# Side-chain swaps in a nanobody against a DUF218 domain-containing protein

The target is a DUF218 domain-containing protein from Candidatus Uhrbacteria bacterium.

Target sequence: MNSRRIEAVTVMFCGPHDNDGMVSFRRVDHAITVANRESSPLLLAGDARRGYDLVLFRIRAIEGGVRDVQNLYHPKANTLSDAGSLARQLLTPRFQQVVEILLVTDSWHMARASCMLAGELARICQGRTFTLVSKDVTIGPTPPEHVLDGELRGKEDYLRGAYGQRAVVQPFGKPSAGRV

Starting nanobody, numbered sequentially along the chain: EVQLVESGGGLVQAGDSLRLSCTASGRLSDSYFVAWFRQAPGKEREFVSVISWDRRIPDYADSVRGRFSISADSAKNTVYLQMNSLKPEDTAVYYCAVVDRSRNYYDLFNLESWHWGQGTQVTVSS

Computed backbone of the complex, before any changes:
């Protein structure tokens, strides 16, 4: 097809990993389900903390039936860089017609992730409007208090440090690591 | 107990090609990943390439993409790594490793749970 239109993408922010891998692979499996239902490309944003994580996730997605899987690698990824990597990818010719973004991350992180993504989209993809659809995954009990505090603090820091993001006001702050 | 034997290493010049083999002593499960890692002197072991044993789906580290090709021959119980356009930076001990990706997430996610070969030396001179 000479003019195939890609109007939606599914993006997974890889997020923090647990020691036994269950959280990480459940997140990937949820992203695969979302991408297959939407028949969309799947974009995997993150780092190479273990040197091979995105490769394993990409192969799992292909085996799960996703026809178009792309890694958005950043060497020291956090939520800010994941959002930025997606926004810059959406400027490439292949994604110029995208109007819908299905965001996959953990339920406890979705508020900050979507806020920062909206902010980075407004900053980087000026003049474009996107529908951001939350497709969070719930992975057991509420995270420890320090994780939730990091979400709040990171959101506040993002909003305070957003000098160049005048067009998008979001209630969320700094990168997913939550450490300031 | 599966034994992995790497072979095909050696001394070559920059720009040359070399093919590594990894032969398993017993039948590999359909749910295995078979991978190559490498370790240069003074550096940590790093990922090179992986293939799913049953589906033949390959992937590569960015540093070797386009130059290296992984393949499998189930009749010979062997995985190959074709290394083209070799550079001095490719000098390392190359290790073959396997993991059963269907057993549990911990094994797949943690390299210490993988089963490793003994390695084969590749040296690329300028």

All structures and binding effects described here are computed predictions, not measurements.

1. The first mutant is F33->L in CDR1, where the phenylalanine rests against L56 and I59 on a target helix. In this binder, the swap is predicted to improve binding, and the mutant becomes the current lead. The leucine only grazes those residues, and CDR3 gives up contacts with target N19 and R50. Contacts alone don't explain the gain, though a smaller side chain may ease crowding.

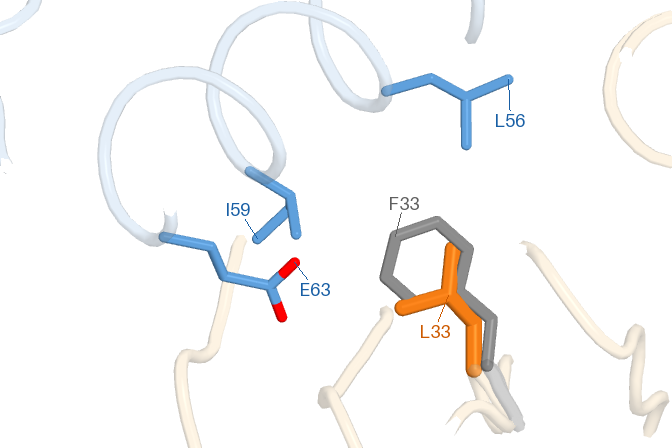
F33->L beside target L56, I59 and E63, with the old side chain gray, the new one orange and target residues blue. Throughout, dashed lines are the polar contacts of just the one model drawn; the text counts only contacts that most of the models share.

2. Next is D59->Q/Y105->N. In CDR2, D59 forms a salt bridge with target R58 and touches V55 and I59; in CDR3, Y105 covers target G21, M22 and F25 and hydrogen-bonds to R60. Relative to the current lead, predicted binding deteriorates sharply. The mutant cannot be placed reliably on the target. Removing both a charge pair and an aromatic surface is a plausible cause, but their shares can't be separated.

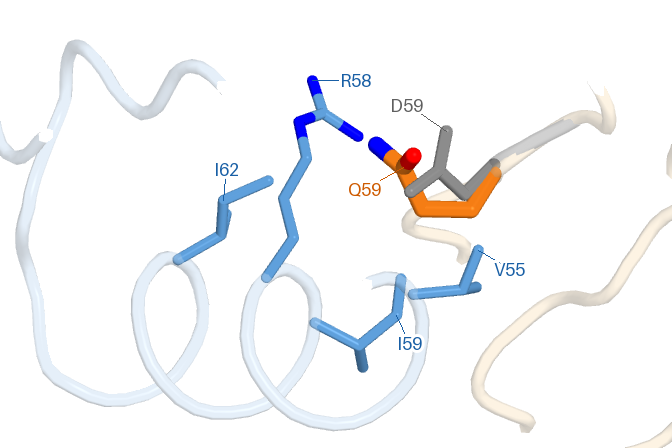
D59->Q, overlaid on the earlier design's pose, with target V55, R58, I59 and I62.

3. Y105->W/F109->L changes two CDR3 aromatics. Y105 lies over target G21, M22 and F25, while F109 reaches among target H17, G21, S24, F25, R49, D53 and F57. The computed change in binding is an increase, so both swaps are carried forward. W105 stays against target M22 and F25. L109 keeps target G21, F25, D53 and F57, along with the backbone hydrogen bond to Y52. A broader ring at 105 or a trimmer hydrophobe at 109 may fit better, but neither is tested alone.

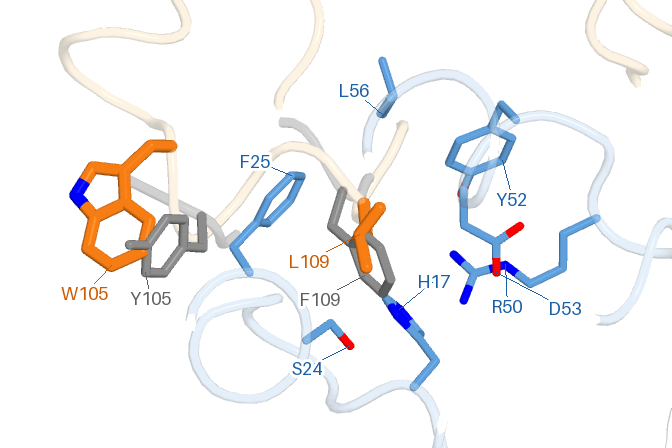
Y105->W/F109->L with target residues including H17, F25, Y52, D53 and L56.

4. N104->G/E112->K alters two CDR3 residues that have no lasting contact with the target. The expected consequence for complex formation is essentially nil, and the lead stands. Neither replacement engages the target, which probably explains why losing a side chain and reversing a charge matter so little.

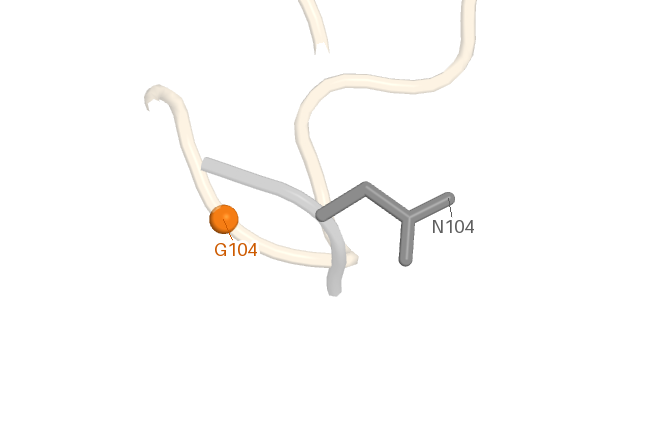
N104->G, with no target residue near enough to draw.

5. In D59->E/L109->I, the aspartate pairs with target R58, and the leucine sits among target G21, F25, D53 and F57. Introduced together, these swaps are predicted to impair binding severely. E59 keeps the salt bridge, but I109 loses target D53 and F57 and the backbone hydrogen bond to R50. Isoleucine branches closer to the backbone and may fit this site poorly, though the longer acid could also contribute.

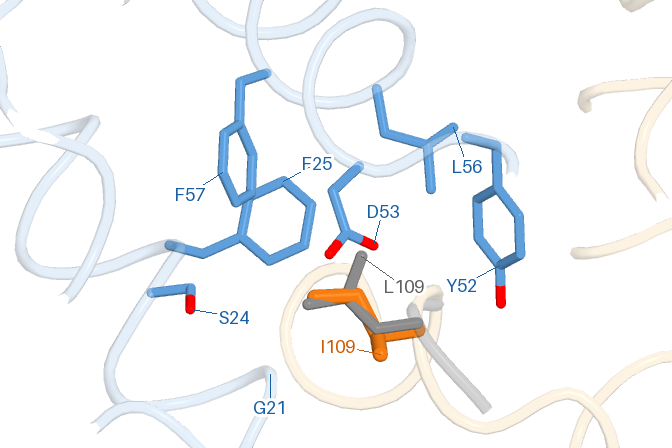
L109->I with target residues including G21, F25, Y52, D53 and F57.

6. L108->F/L109->I changes neighbouring CDR3 leucines that both touch target F25, with L109 also reaching G21, D53 and F57. Against the current lead, modelled binding falls steeply. F108 leaves target F25 and only brushes Y52 and L56, while I109 again misses D53 and F57. The repeat casts suspicion on isoleucine at 109, without clearing the bulkier ring beside it.

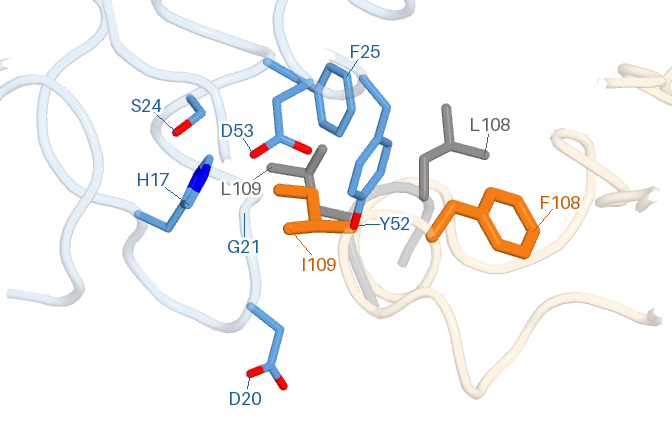
L108->F/L109->I with target residues including H17, G21, F25, Y52 and D53.

7. S52->T/V99->G pairs a CDR2 serine that just reaches target E63 with a CDR3 valine that makes no persistent target contact. Predicted binding increases, and this mutant takes over as the current lead. T52 lightly touches target I59 and E63, and G99 stays off the target. Elsewhere, binder W105 gains target I59 and binder Y106 gains target F25, while a few other contacts lapse. The benefit may be indirect, with CDR3 settling differently, and can't be assigned to either swap.

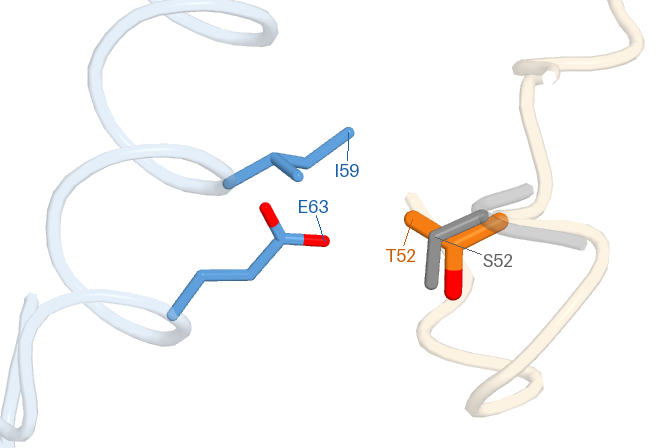
S52->T beside target I59 and E63.

8. D54->S/R101->Y changes the charges around target E63, which lies near the like-charged D54 of CDR2 and forms a salt bridge with R101 of CDR3. Complex formation is computed to be about as favorable as before, so neither swap is kept. S54 has no regular target contact and Y101 only skims E63, but binder R55 picks up a salt bridge to it. Relieved repulsion and the substitute bridge may offset the lost one.

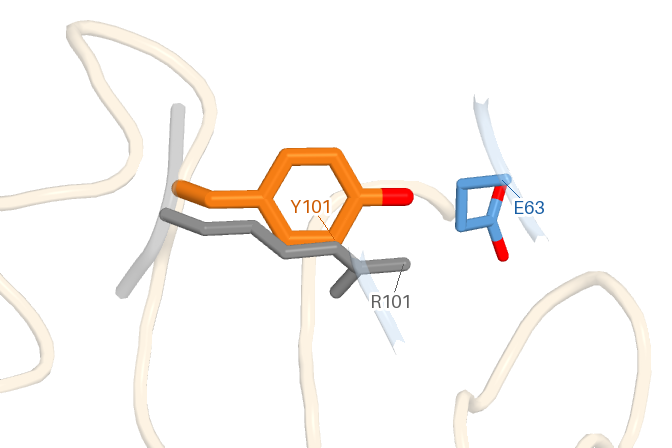
R101->Y beside target E63.

9. R101->K/L111->G swaps the partner of target E63 and a CDR3 leucine lying against target Y52. In this binder, the pair is expected to weaken binding. K101 preserves the salt bridge, whereas G111 trades side-chain packing for a backbone hydrogen bond to target Y52. Losing hydrophobic cover on that tyrosine is the likelier cause, although the glycine is not tested separately.

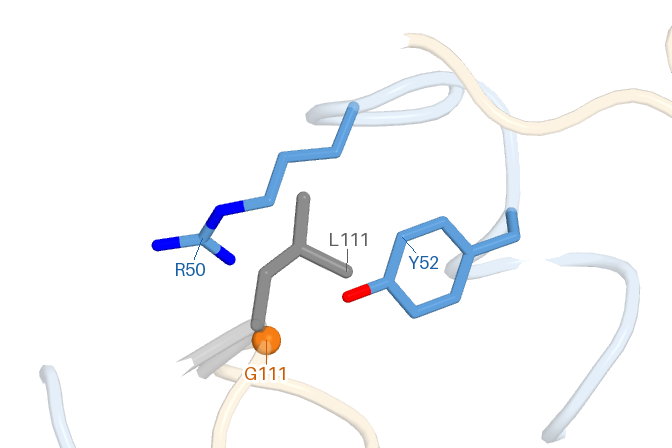
L111->G beside target R50 and Y52.

10. R101->Y/E112->K replaces the arginine paired with target E63 and a glutamate that stays clear of the target. Compared with the current lead, predicted binding is little changed, and the mutant is set aside. Y101 has only glancing contact with target E63, binder R55 again bridges to it, and K112 makes no regular contact. The glutamate seems able to take its partner from either loop.

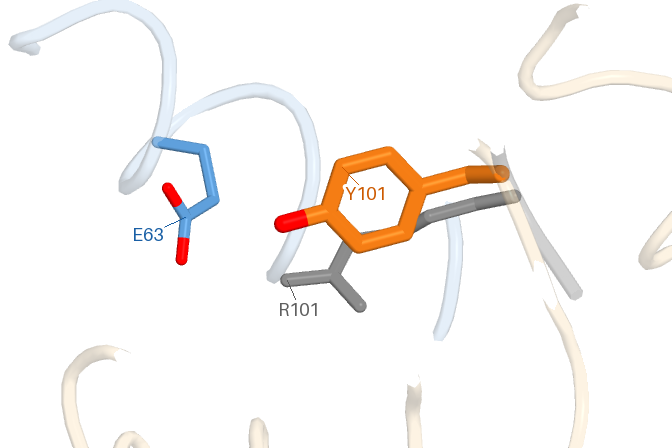
R101->Y next to target E63.

11. E112->K now comes alone, at a CDR3 position with no sustained target contact. The computed change in binding is negligible, and the lead is retained. The lysine also stays off the target, and binder F47 loses its contact with target G51 at no evident cost. Position 112 apparently accepts either charge.

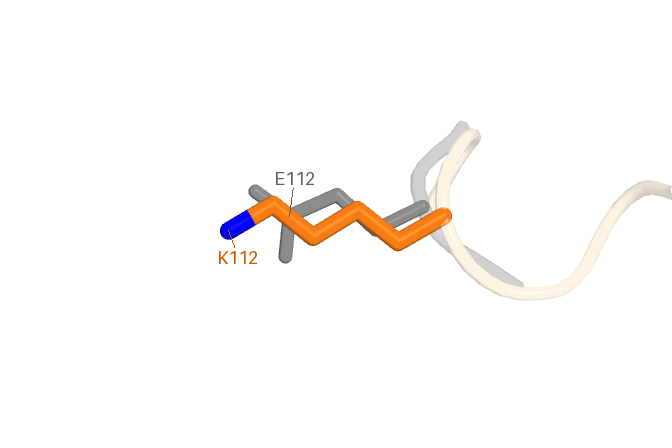
E112->K, with no target residue close enough to show.

12. P58->T/R101->Y combines a CDR2 proline that grazes target R58 with the arginine bridging to target E63. The modelled effect on complex formation is neither a clear gain nor a clear loss, so the lead stays. T58 makes a backbone hydrogen bond to target R58, while Y101 hardly reaches E63. An added hydrogen bond need not pay off, perhaps because replacing proline also loosens the loop.

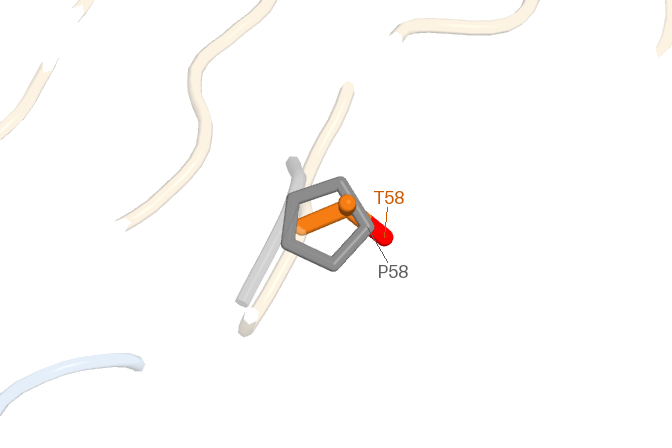
P58->T, with no target residue drawn at this range.

13. R101->Y by itself replaces the CDR3 salt-bridge partner of target E63. The swap has no appreciable effect on predicted binding and is not adopted. The tyrosine touches E63 only lightly, while binder Y106, L108 and L109 gain contacts with target D20, L56 and Y52, respectively. No replacement bridge appears, so this charge pair looks dispensable, possibly because packing elsewhere compensates.

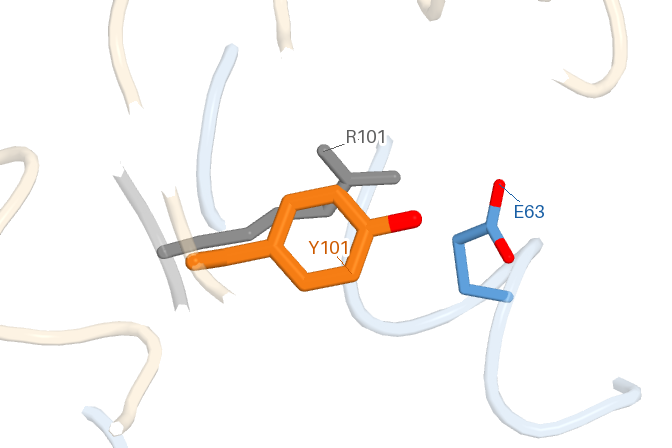
R101->Y and the nearby target E63.

14. In D59->N/L111->V, the aspartate touches target V55 and pairs with R58, and the leucine leans on target Y52. Relative to the current lead, expected binding declines. N59 offers target R58 a neutral hydrogen bond in place of the salt bridge, V111 still meets Y52, and binder V50 loses target I59. The missing charge is a reasonable suspect, though the shorter valine may also cover the tyrosine less well.

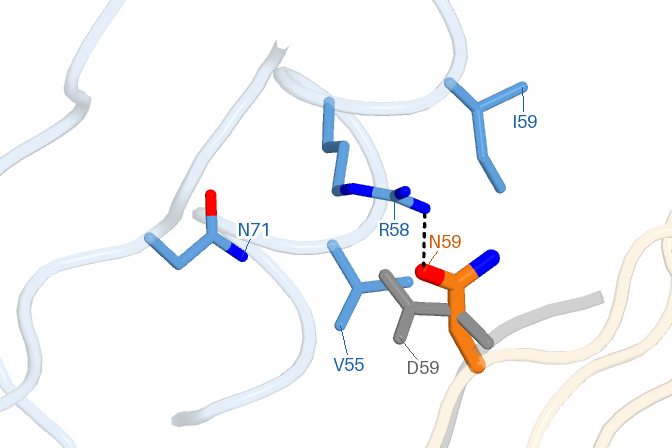
D59->N with target V55, R58, I59 and N71.

15. D54->N/D59->E alters two CDR2 aspartates, the first near target E63 and the second paired with target R58. The predicted change in binding is a decrease. N54 removes the like-charge encounter and E59 keeps the salt bridge, but binder V50 again loses target I59. Charge doesn't explain this result; the shorter reach of aspartate at 59 may suit the helix better.

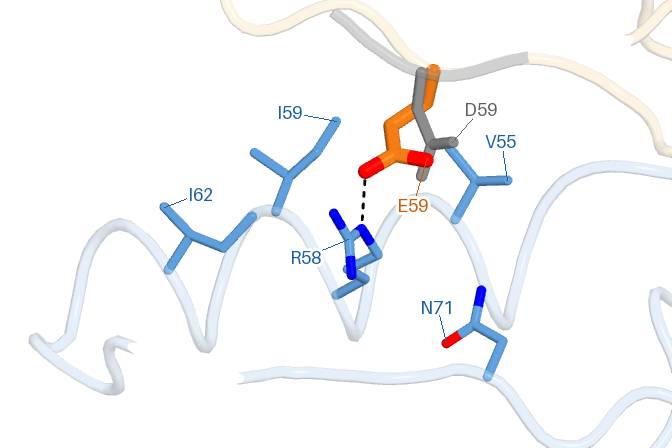
D59->E with target V55, R58, I59, I62 and N71.

16. L108->W/L109->K replaces a leucine that brushes target Y52 and L56 and one nestled against target F25, D53 and L56. The computed consequence for complex formation is a large loss. W108 contacts target F25 and L56, but K109 retains only the backbone hydrogen bond to Y52. The binder shifts, and its W105 loses target I59 and R60. Lysine finds no salt bridge with target D53, so a charge in this largely hydrophobic site, extra bulk at 108, or both probably disturb the fit.

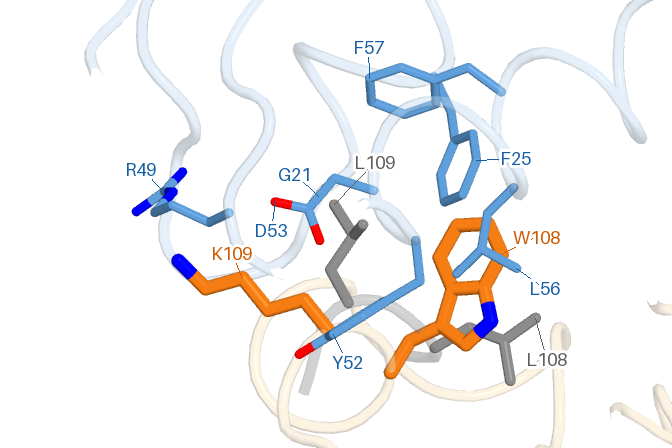
L108->W/L109->K with target residues including F25, Y52, D53, L56 and F57.

The best design overall is mutant 7, which carries F33->L/S52->T/V99->G/Y105->W/F109->L. It is predicted to bind far better than the starting nanobody, with a confidently modelled interface.

Final sequence: EVQLVESGGGLVQAGDSLRLSCTASGRLSDSYLVAWFRQAPGKEREFVSVITWDRRIPDYADSVRGRFSISADSAKNTVYLQMNSLKPEDTAVYYCAVGDRSRNWYDLLNLESWHWGQGTQVTVSS

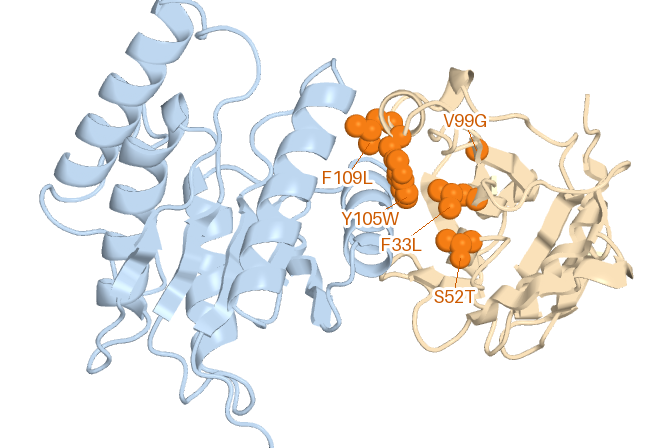
The final complex, with the target pale blue, the binder pale orange and side chains that differ from the start as orange spheres.

The predictions favor a binder that covers the target's hydrophobic helical surface. In CDR3, that means aromatics at 105 and 106 around target F25, leucine at 109 against target F25, D53 and L56, and leucine at 111 on target Y52. Framework F37 and F47 also meet that tyrosine, and binder V50 and I57 contact target I59 and I62, though none of these four is varied. Leucine is preferred to phenylalanine at binder position 33, and threonine at 52 with glycine at 99 helps as a pair.

Among the charges, the models favor aspartate at binder position 59, facing target R58, whereas position 101 tolerates tyrosine and 112 takes either charge. They argue against isoleucine or lysine at 109, large aromatics at 108, asparagine at 105, smaller side chains at 111, and glutamate or an amide at 59. Each of those warnings comes from paired swaps, so the blame on any single residue remains an inference.